Editing a minibinder against an ABM domain-containing protein

The target is an ABM domain-containing protein from Chloroflexota.

Target sequence: MTAYTIATHPVKDFDSWKAAFDSGLEMRQAAGELSATVIRGGDDGNQVTVINTWTSLEQANAMLNNPEMKPMMEAAGVLEFPTIIMGNSV

Starting binder sequence: MKTRKEKIKEEARRLYKRSKKELIENGVDEDDADIIIKFMLSMYLLVQGFSPEEIREFFKELLR

A model of the two together, with the target as the first chain:
């Protein structure tokens, strides 16, 4: 059973956002991330969708409920809080 | 003789330095890089069993 998150949001600059996202790989993996897929918008290259898998939804929720997540996302260049879908595979 | 937590803190310091260098090289300003790395390292240390107070002390020493 694998937990999924799907988050979509606009970014100020894709390349800067991607560098910030990539810099966190080891730390996200240690916190339970199993994979990440980055999808760049076909019409708007600064609209980004990320599909993550996690060992559990508990770990995904801990990340999303952290009050420091919003300032961290702003520092990484995210312009609006993401629309987030969460669930487990069947 | 190093404890498990001392070894983890050594690794966290290496991650901080490497990640900050990479972010700056990719155009992220220093203040934003510090915000990003502090969040990510805090989550890393929590998973490793550090208390919030131990994490606060880690950053106090790191950013001195």
């Amino acid at each position: 059973m694998t937990a999924y998150t799907i988050a979509t949001h606009p970014v100020k600059d894709f390349d800067s956002w991607k560098a910030a996202f990539d810099s966190g790989l080891e730390m996200r993996q240690a916190a339970g991330e199993l994979s990440a897929t980055v999808i760049r918008g076909g019409d708007d290259g600064n609209q980004v969708t990320v599909i993550n898998t996690w060992t559990s939804l508990e770990q995904a929720n801990a990340m999303l409920n952290n009050p420091e997540m919003k300032p961290m996302m702003e520092a990484a260049g995210v312009l609006e809080f993401p629309t987030i879908i969460m669930g487990n595979s069947v | 003789m190093k404890t498990r937590k001392e070894k983890i803190k050594e690794e966290a310091r290496r991650l901080y330095k490497r990640s900050k260098k990479e972010l700056i090289e990719n155009g992220v300003d220093e203040d934003d890089a510090d915000i990003i790395i502090k969040f990510m390292l805090s989550m890393y240390l929590l998973v490793q069993g550090f208390s919030p107070e131990e994490i606060r002390e880690f950053f106090k020493e790191l950013l001195r």

All structures and outcomes here are computed predictions about the binding interface, not measurements.

The first step is F39Q, and predicted recognition of the target is poorer. In the starting design, F39 on the binder's second helix rests against target M63, N66, E68, M69 and M72. With glutamine, the binder can no longer be placed reliably. A polar amide is presumably a poor substitute for an aromatic ring among methionines, and the starting design remains the baseline.

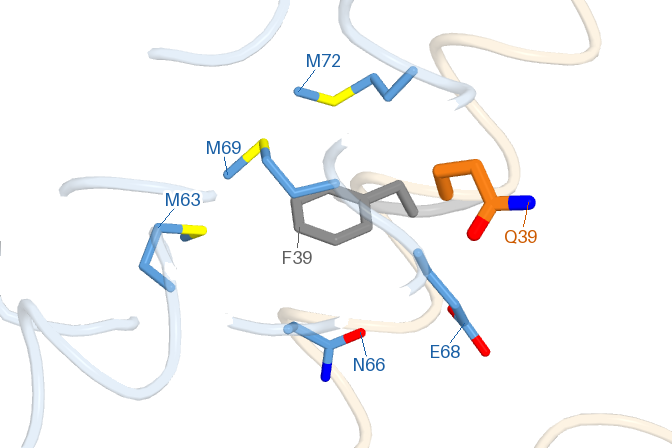
F39Q beside target M63, N66, E68, M69 and M72, with the old side chain gray, the new one orange and target residues blue. Only one of the repeated predictions is pictured each time, with dashes for its possible hydrogen bonds; the description keeps to bonds found in a majority of the models.

Step two pairs R18K with M40N, and this variant is predicted to bind better than the baseline. On the first helix, K18 keeps the salt bridge to target E26, and binder R14 gains one to the same glutamate. On the second, N40 still touches target M27 but gives up M72. The added charge pairing may explain the gain, though neither edit can be credited alone. Both are carried forward.

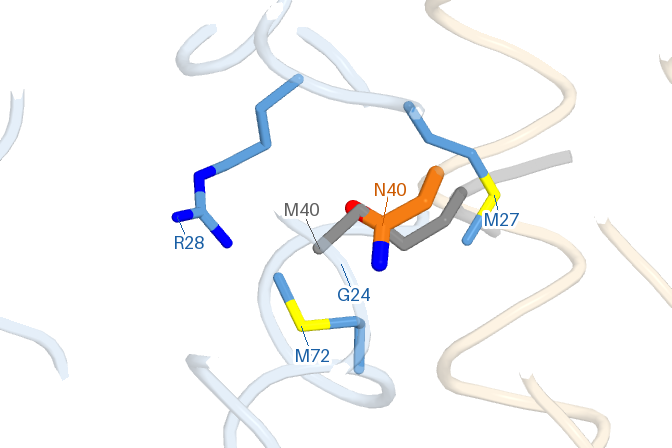
M40N with target G24, M27, R28 and M72.

Step three, F39W with Y44I, appears to compromise predicted binding severely. In the baseline, F39 occupies the target's methionine patch while Y44, further along the second helix, leans on target A30. The variant has no dependable binding mode. Tryptophan may be too bulky, or the branched isoleucine may fit badly, but the effects cannot be separated. Neither edit is kept.

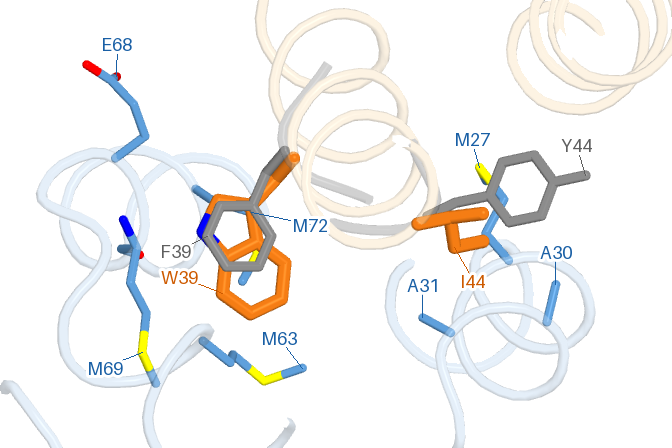
F39W and Y44I laid onto the earlier design's pose, with target M27, A30, M63, M69 and M72 among the residues drawn.

The likely effect of step four, F39V with N40V, is that predicted binding gets much weaker. These edits replace the ring in the methionine patch and the asparagine against target M27, and the binder's placement becomes uncertain. Valine is hydrophobic, but it is short and a mediocre helix former, so lost reach and a less stable helix are both plausible. The baseline stands.

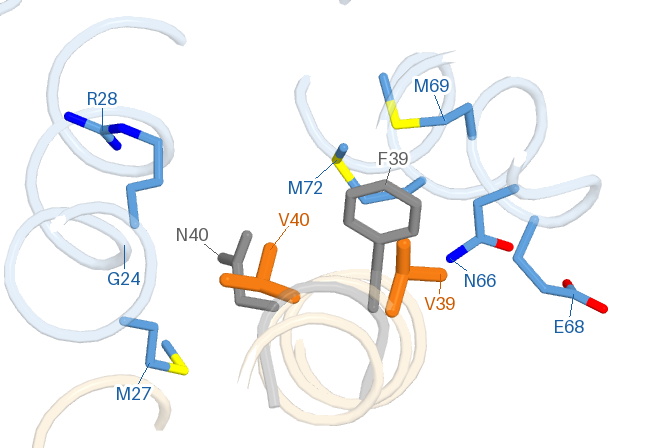
F39V and N40V near target G24, M27, N66, M69 and M72.

With F39L in step five, predicted binding goes down. No trustworthy pose emerges to show whether leucine retains any of the ring's contacts. Since leucine is hydrophobic and comfortable in a helix, the inference is that this patch prefers the size and flat face of phenylalanine. F39 stays.

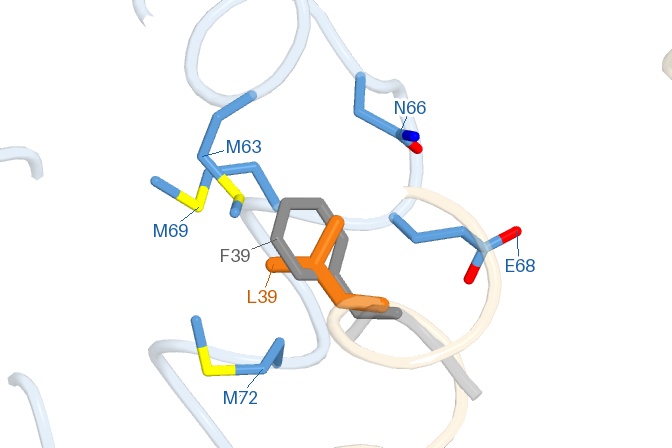
F39L with target M63, N66, E68, M69 and M72.

In the I35K variant of step six, modelled recognition of the target is far better. I35, on the second helix, lies against target P71, M72 and A75, and lysine keeps P71 and A75. Meanwhile binder I36 picks up target M72, and binder K38 settles against target E68 and forms a salt bridge with it. Lysine's methylene chain can supply packing while its charge stays near solvent, and its flexibility may let the neighbours seat better. I35K joins the baseline.

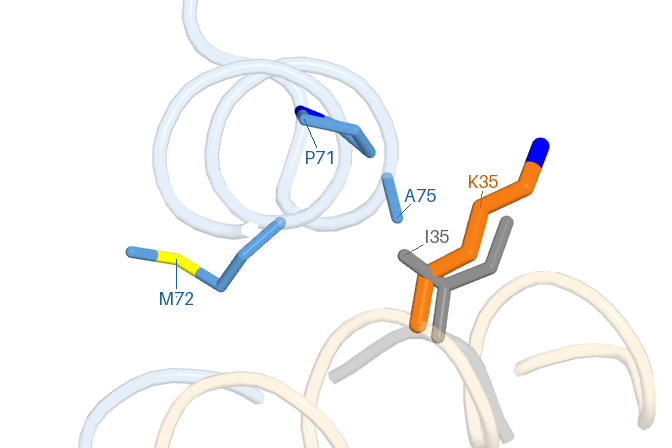
I35K with target P71, M72 and A75.

Step seven is N26W, which is expected to bind worse than the baseline. Binder N26, on the first helix, touches target A19, and tryptophan extends that contact to D15 and S16. The broader footprint does not explain the loss, although a large ring may be awkward at this partly polar site. N26 is retained.

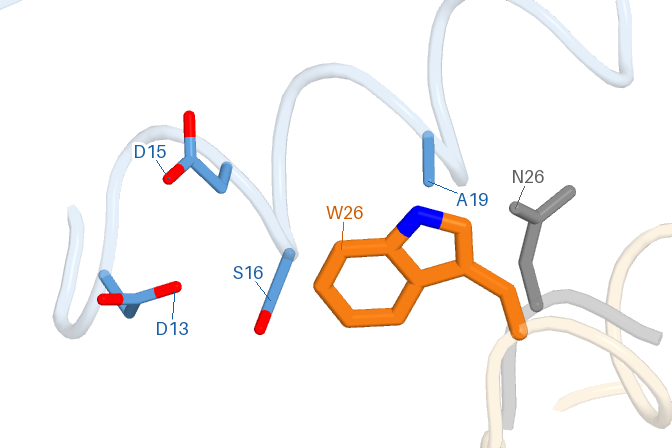
N26W with target D13, D15, S16 and A19.

K35W, in step eight, appears to cut predicted binding sharply. Tryptophan holds on to target P71 but loses A75. Binder I36 also leaves target M72, and binder K38 loses its packing and salt bridge with target E68. The neighbouring contacts that arrive with lysine thus depart with it, suggesting that a rigid, bulky ring cannot support the same arrangement. K35 stays.

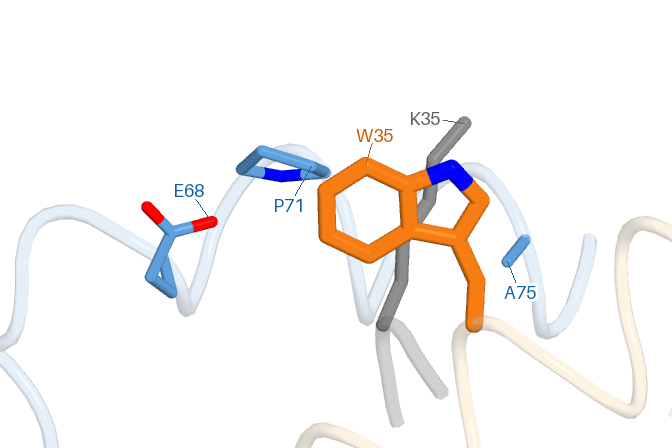
K35W with target E68, P71 and A75.

The likely effect of S19A, step nine, is that modelled binding gets neither stronger nor weaker. S19 on the binder's first helix makes a hydrogen bond to the backbone of target S23, whereas alanine only grazes S23 and M27. Either that bond is worth little or alanine's helix preference compensates for it. The baseline keeps serine.

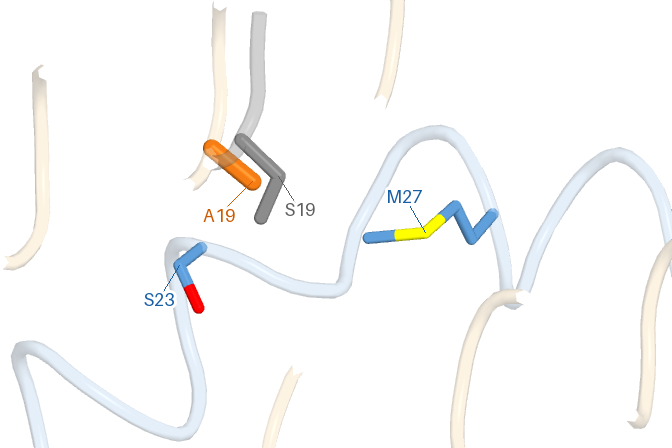
S19A with target S23 and M27.

Step ten combines D32V and K38G on the second helix, and computed binding falls a long way. Valine touches target A75 as the aspartate does, but glycine has no side chain to pack or pair with target E68. Binder K35 also loses target P71, and binder I36 loses target M72. The missing salt bridge and a looser helix are natural suspects, though D32V may contribute. Both edits are dropped.

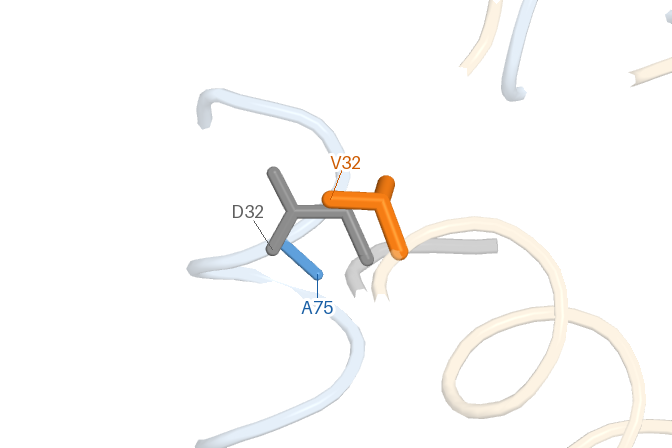
D32V with target A75.

In step eleven's variant, K35G with S42E, predicted recognition is far poorer. Glycine gives up target P71 and A75 and merely brushes M72. Further along the second helix, S42 loses its hydrogen bond to target N66, and the new glutamate only skims N66 and E68. The contacts of binder I36 with target M72 and binder K38 with target E68 vanish too. Lost packing and repulsion between the glutamates could both matter, and the baseline is unchanged.

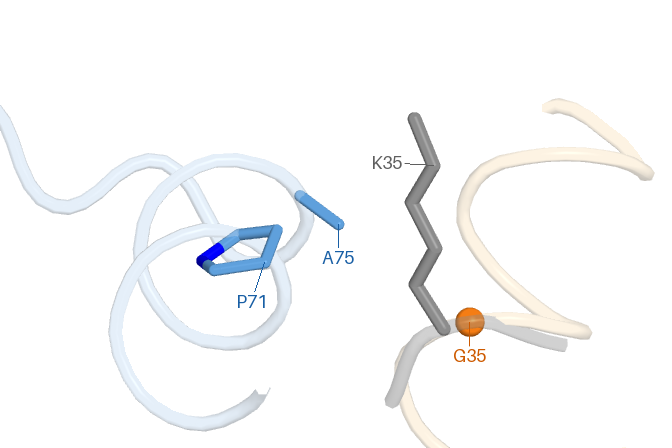
K35G with target P71 and A75.

Relative to the baseline, Y44M in step twelve is predicted to bind better. Methionine rests on target A30 just as tyrosine does, and binder Q48 gains a hydrogen bond to the backbone of that alanine. A slimmer, more flexible side chain may allow this end of the second helix to approach more closely. Y44M is carried forward.

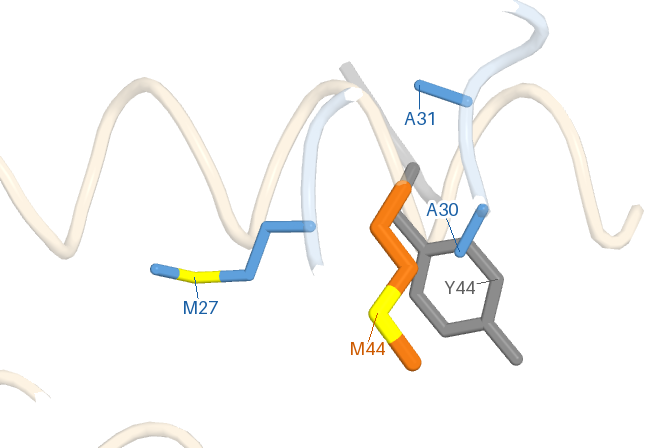
Y44M with target M27, A30 and A31.

Step thirteen, N26M, appears to weaken modelled binding. Both side chains contact target A19, so the contacts offer no explanation. Taken with the tryptophan result, this suggests that a small polar residue suits binder position 26 better than a larger hydrophobic one. Asparagine remains.

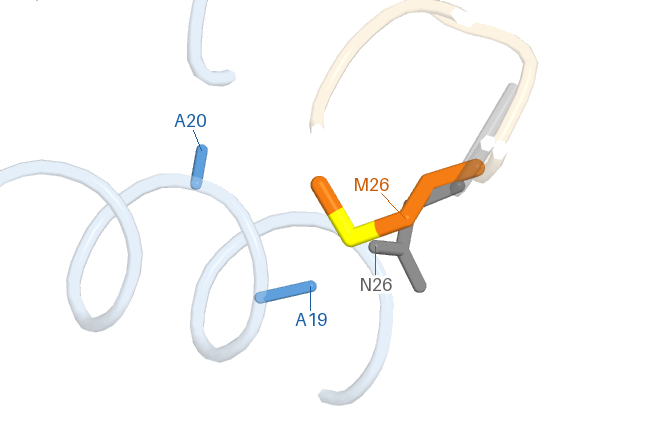
N26M with target A19 and A20.

The likely effect of N40L with M44Y, step fourteen, is that computed binding gets much weaker. Leucine keeps target M27 and adds G24, and tyrosine still meets A30. However, the hydrogen bonds from binder S19 and Q48 to the target backbone are both lost. M44Y undoes an earlier gain and probably accounts for part of the drop, while leucine may add to it by shifting the helices on the target. Neither is adopted.

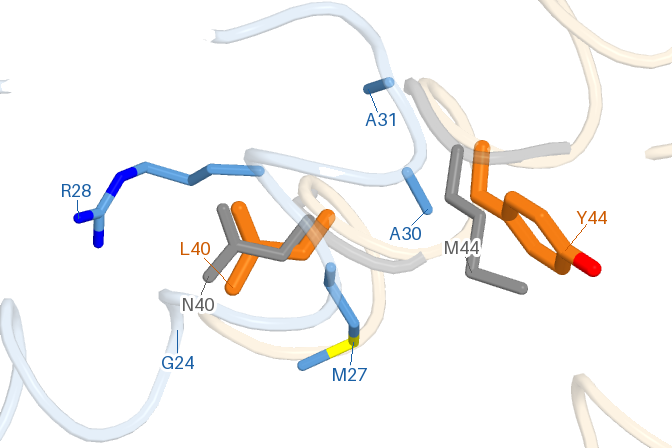
N40L and M44Y with target G24, M27, R28, A30 and A31.

With S19H and I37L in step fifteen, predicted binding goes down steeply. Histidine preserves the hydrogen bond to the backbone of target S23, adds one to E26 and lies against M27. On the second helix, leucine turns the glancing contact of I37 with target M27 into real packing, while binder L15 loses its hold on that methionine. Crowding around M27 is one possible reading, but the contacts alone do not account for so large a loss. The baseline holds.

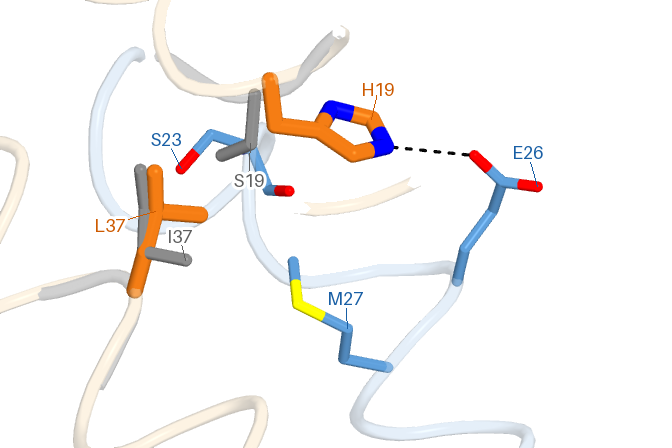
S19H and I37L with target S23, E26 and M27.

In the F39K variant of step sixteen, computed recognition is far poorer. The ring that spans target M63, N66, E68, M69 and M72 is gone, and no reliable complex is predicted. Although E68 offers an opposite charge, lysine would presumably pay heavily for entering the methionine patch, and it lacks the aromatic shape. F39 is kept.

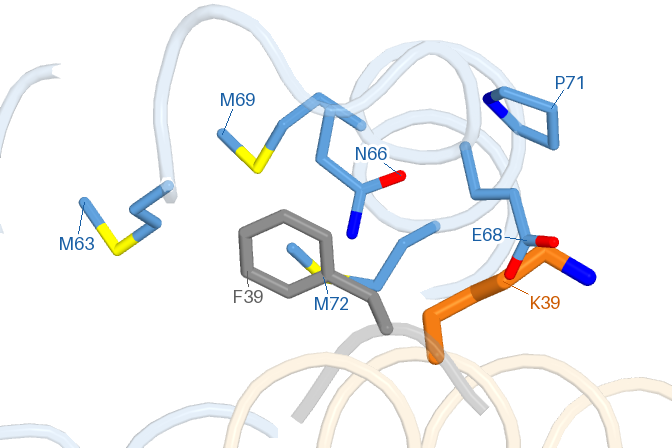
F39K with target M63, N66, E68, M69, P71 and M72.

Step seventeen, V28F, gives a variant expected to bind better than the baseline. V28 sits in the loop between the binder's first two helices and makes no lasting contact with the target. Phenylalanine reaches target S16 and A20, whose small side chains plausibly leave room for a ring to lie against their helix. V28F enters the baseline.

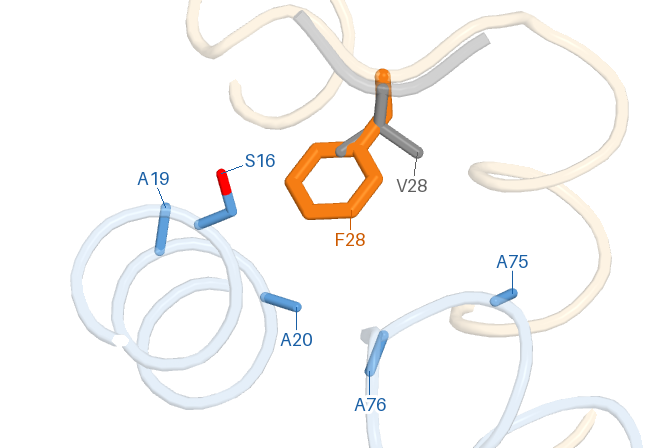
V28F with target S16, A19, A20, A75 and A76.

F59L, in step eighteen, appears neutral for predicted binding. This position is on the binder's third helix, and neither side chain engages the target in a sustained way, which is consistent with the outcome. The edit is not taken up.

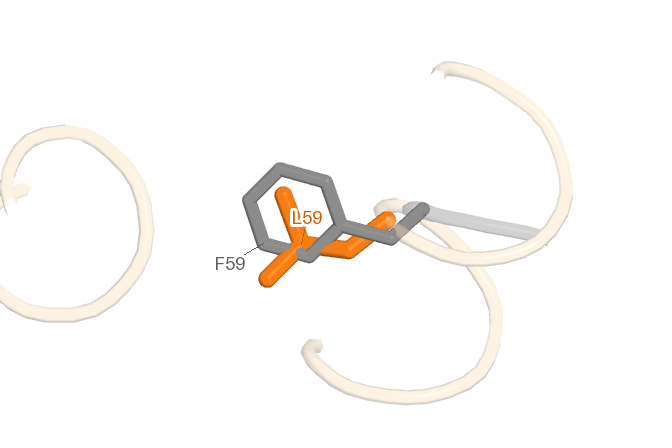
F59L, with no target residue close enough to be drawn.

The likely effect of E10A, step nineteen, is that predicted binding stays about the same. Position 10 is on the binder's first helix, but neither glutamate nor alanine makes a persistent target contact, so the charge seems to matter little at the interface. E10 remains.

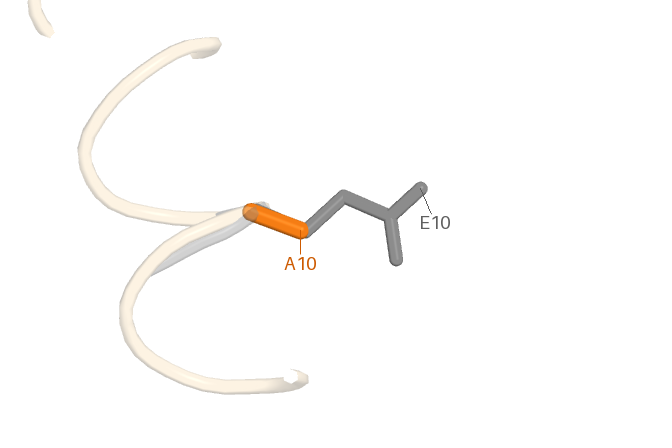
E10A, with no target residue near enough to appear.

The best design overall is the one from step seventeen. It carries R18K, V28F, I35K, M40N and Y44M, and is predicted to bind far better than the starting design.

Final binder sequence: MKTRKEKIKEEARRLYKKSKKELIENGFDEDDADKIIKFNLSMMLLVQGFSPEEIREFFKELLR

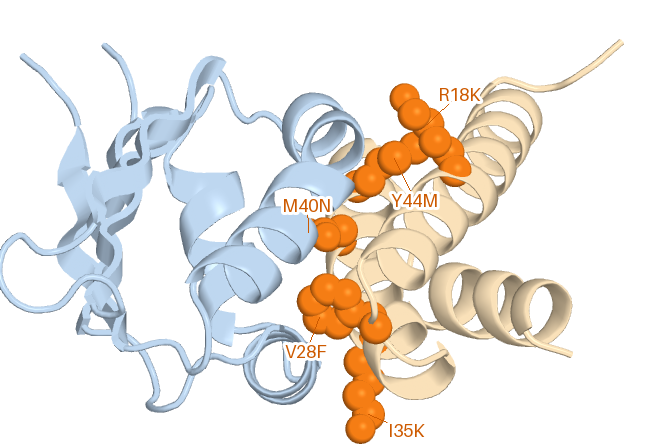
The whole final complex, with the target pale blue, the binder pale orange and the side chains that differ from the start as orange spheres.

Against this target, the predictions favor a binder anchored by phenylalanine at position 39, set among target M63, M69 and M72. Glutamine, leucine and lysine each fare worse there, as do tryptophan and valine in paired edits. Beside that anchor, the predictions favor lysine at 35 over isoleucine or tryptophan, lying along target P71 and A75 while binder K38 pairs with target E68. Further along the second helix, they prefer flexible methionine to tyrosine at 44, with binder Q48 bonding to the backbone of target A30.

Elsewhere, they favor an aromatic ring at loop position 28 to cover target S16 and A20, and a small polar asparagine at binder position 26. Binder R14 and K18 supply positive charge for target E26, with N40 against target M27, although K18 and N40 are supported only as a pair. The predictions disfavor large hydrophobic residues at binder position 26, and also the combinations that put glycine at 35 or 38 or add bulk around target M27. Binder positions 10 and 59 tolerate the edits tried, as does 19 with alanine. Added contact alone is a poor guide, since several variants touch new target residues and are still predicted to bind worse.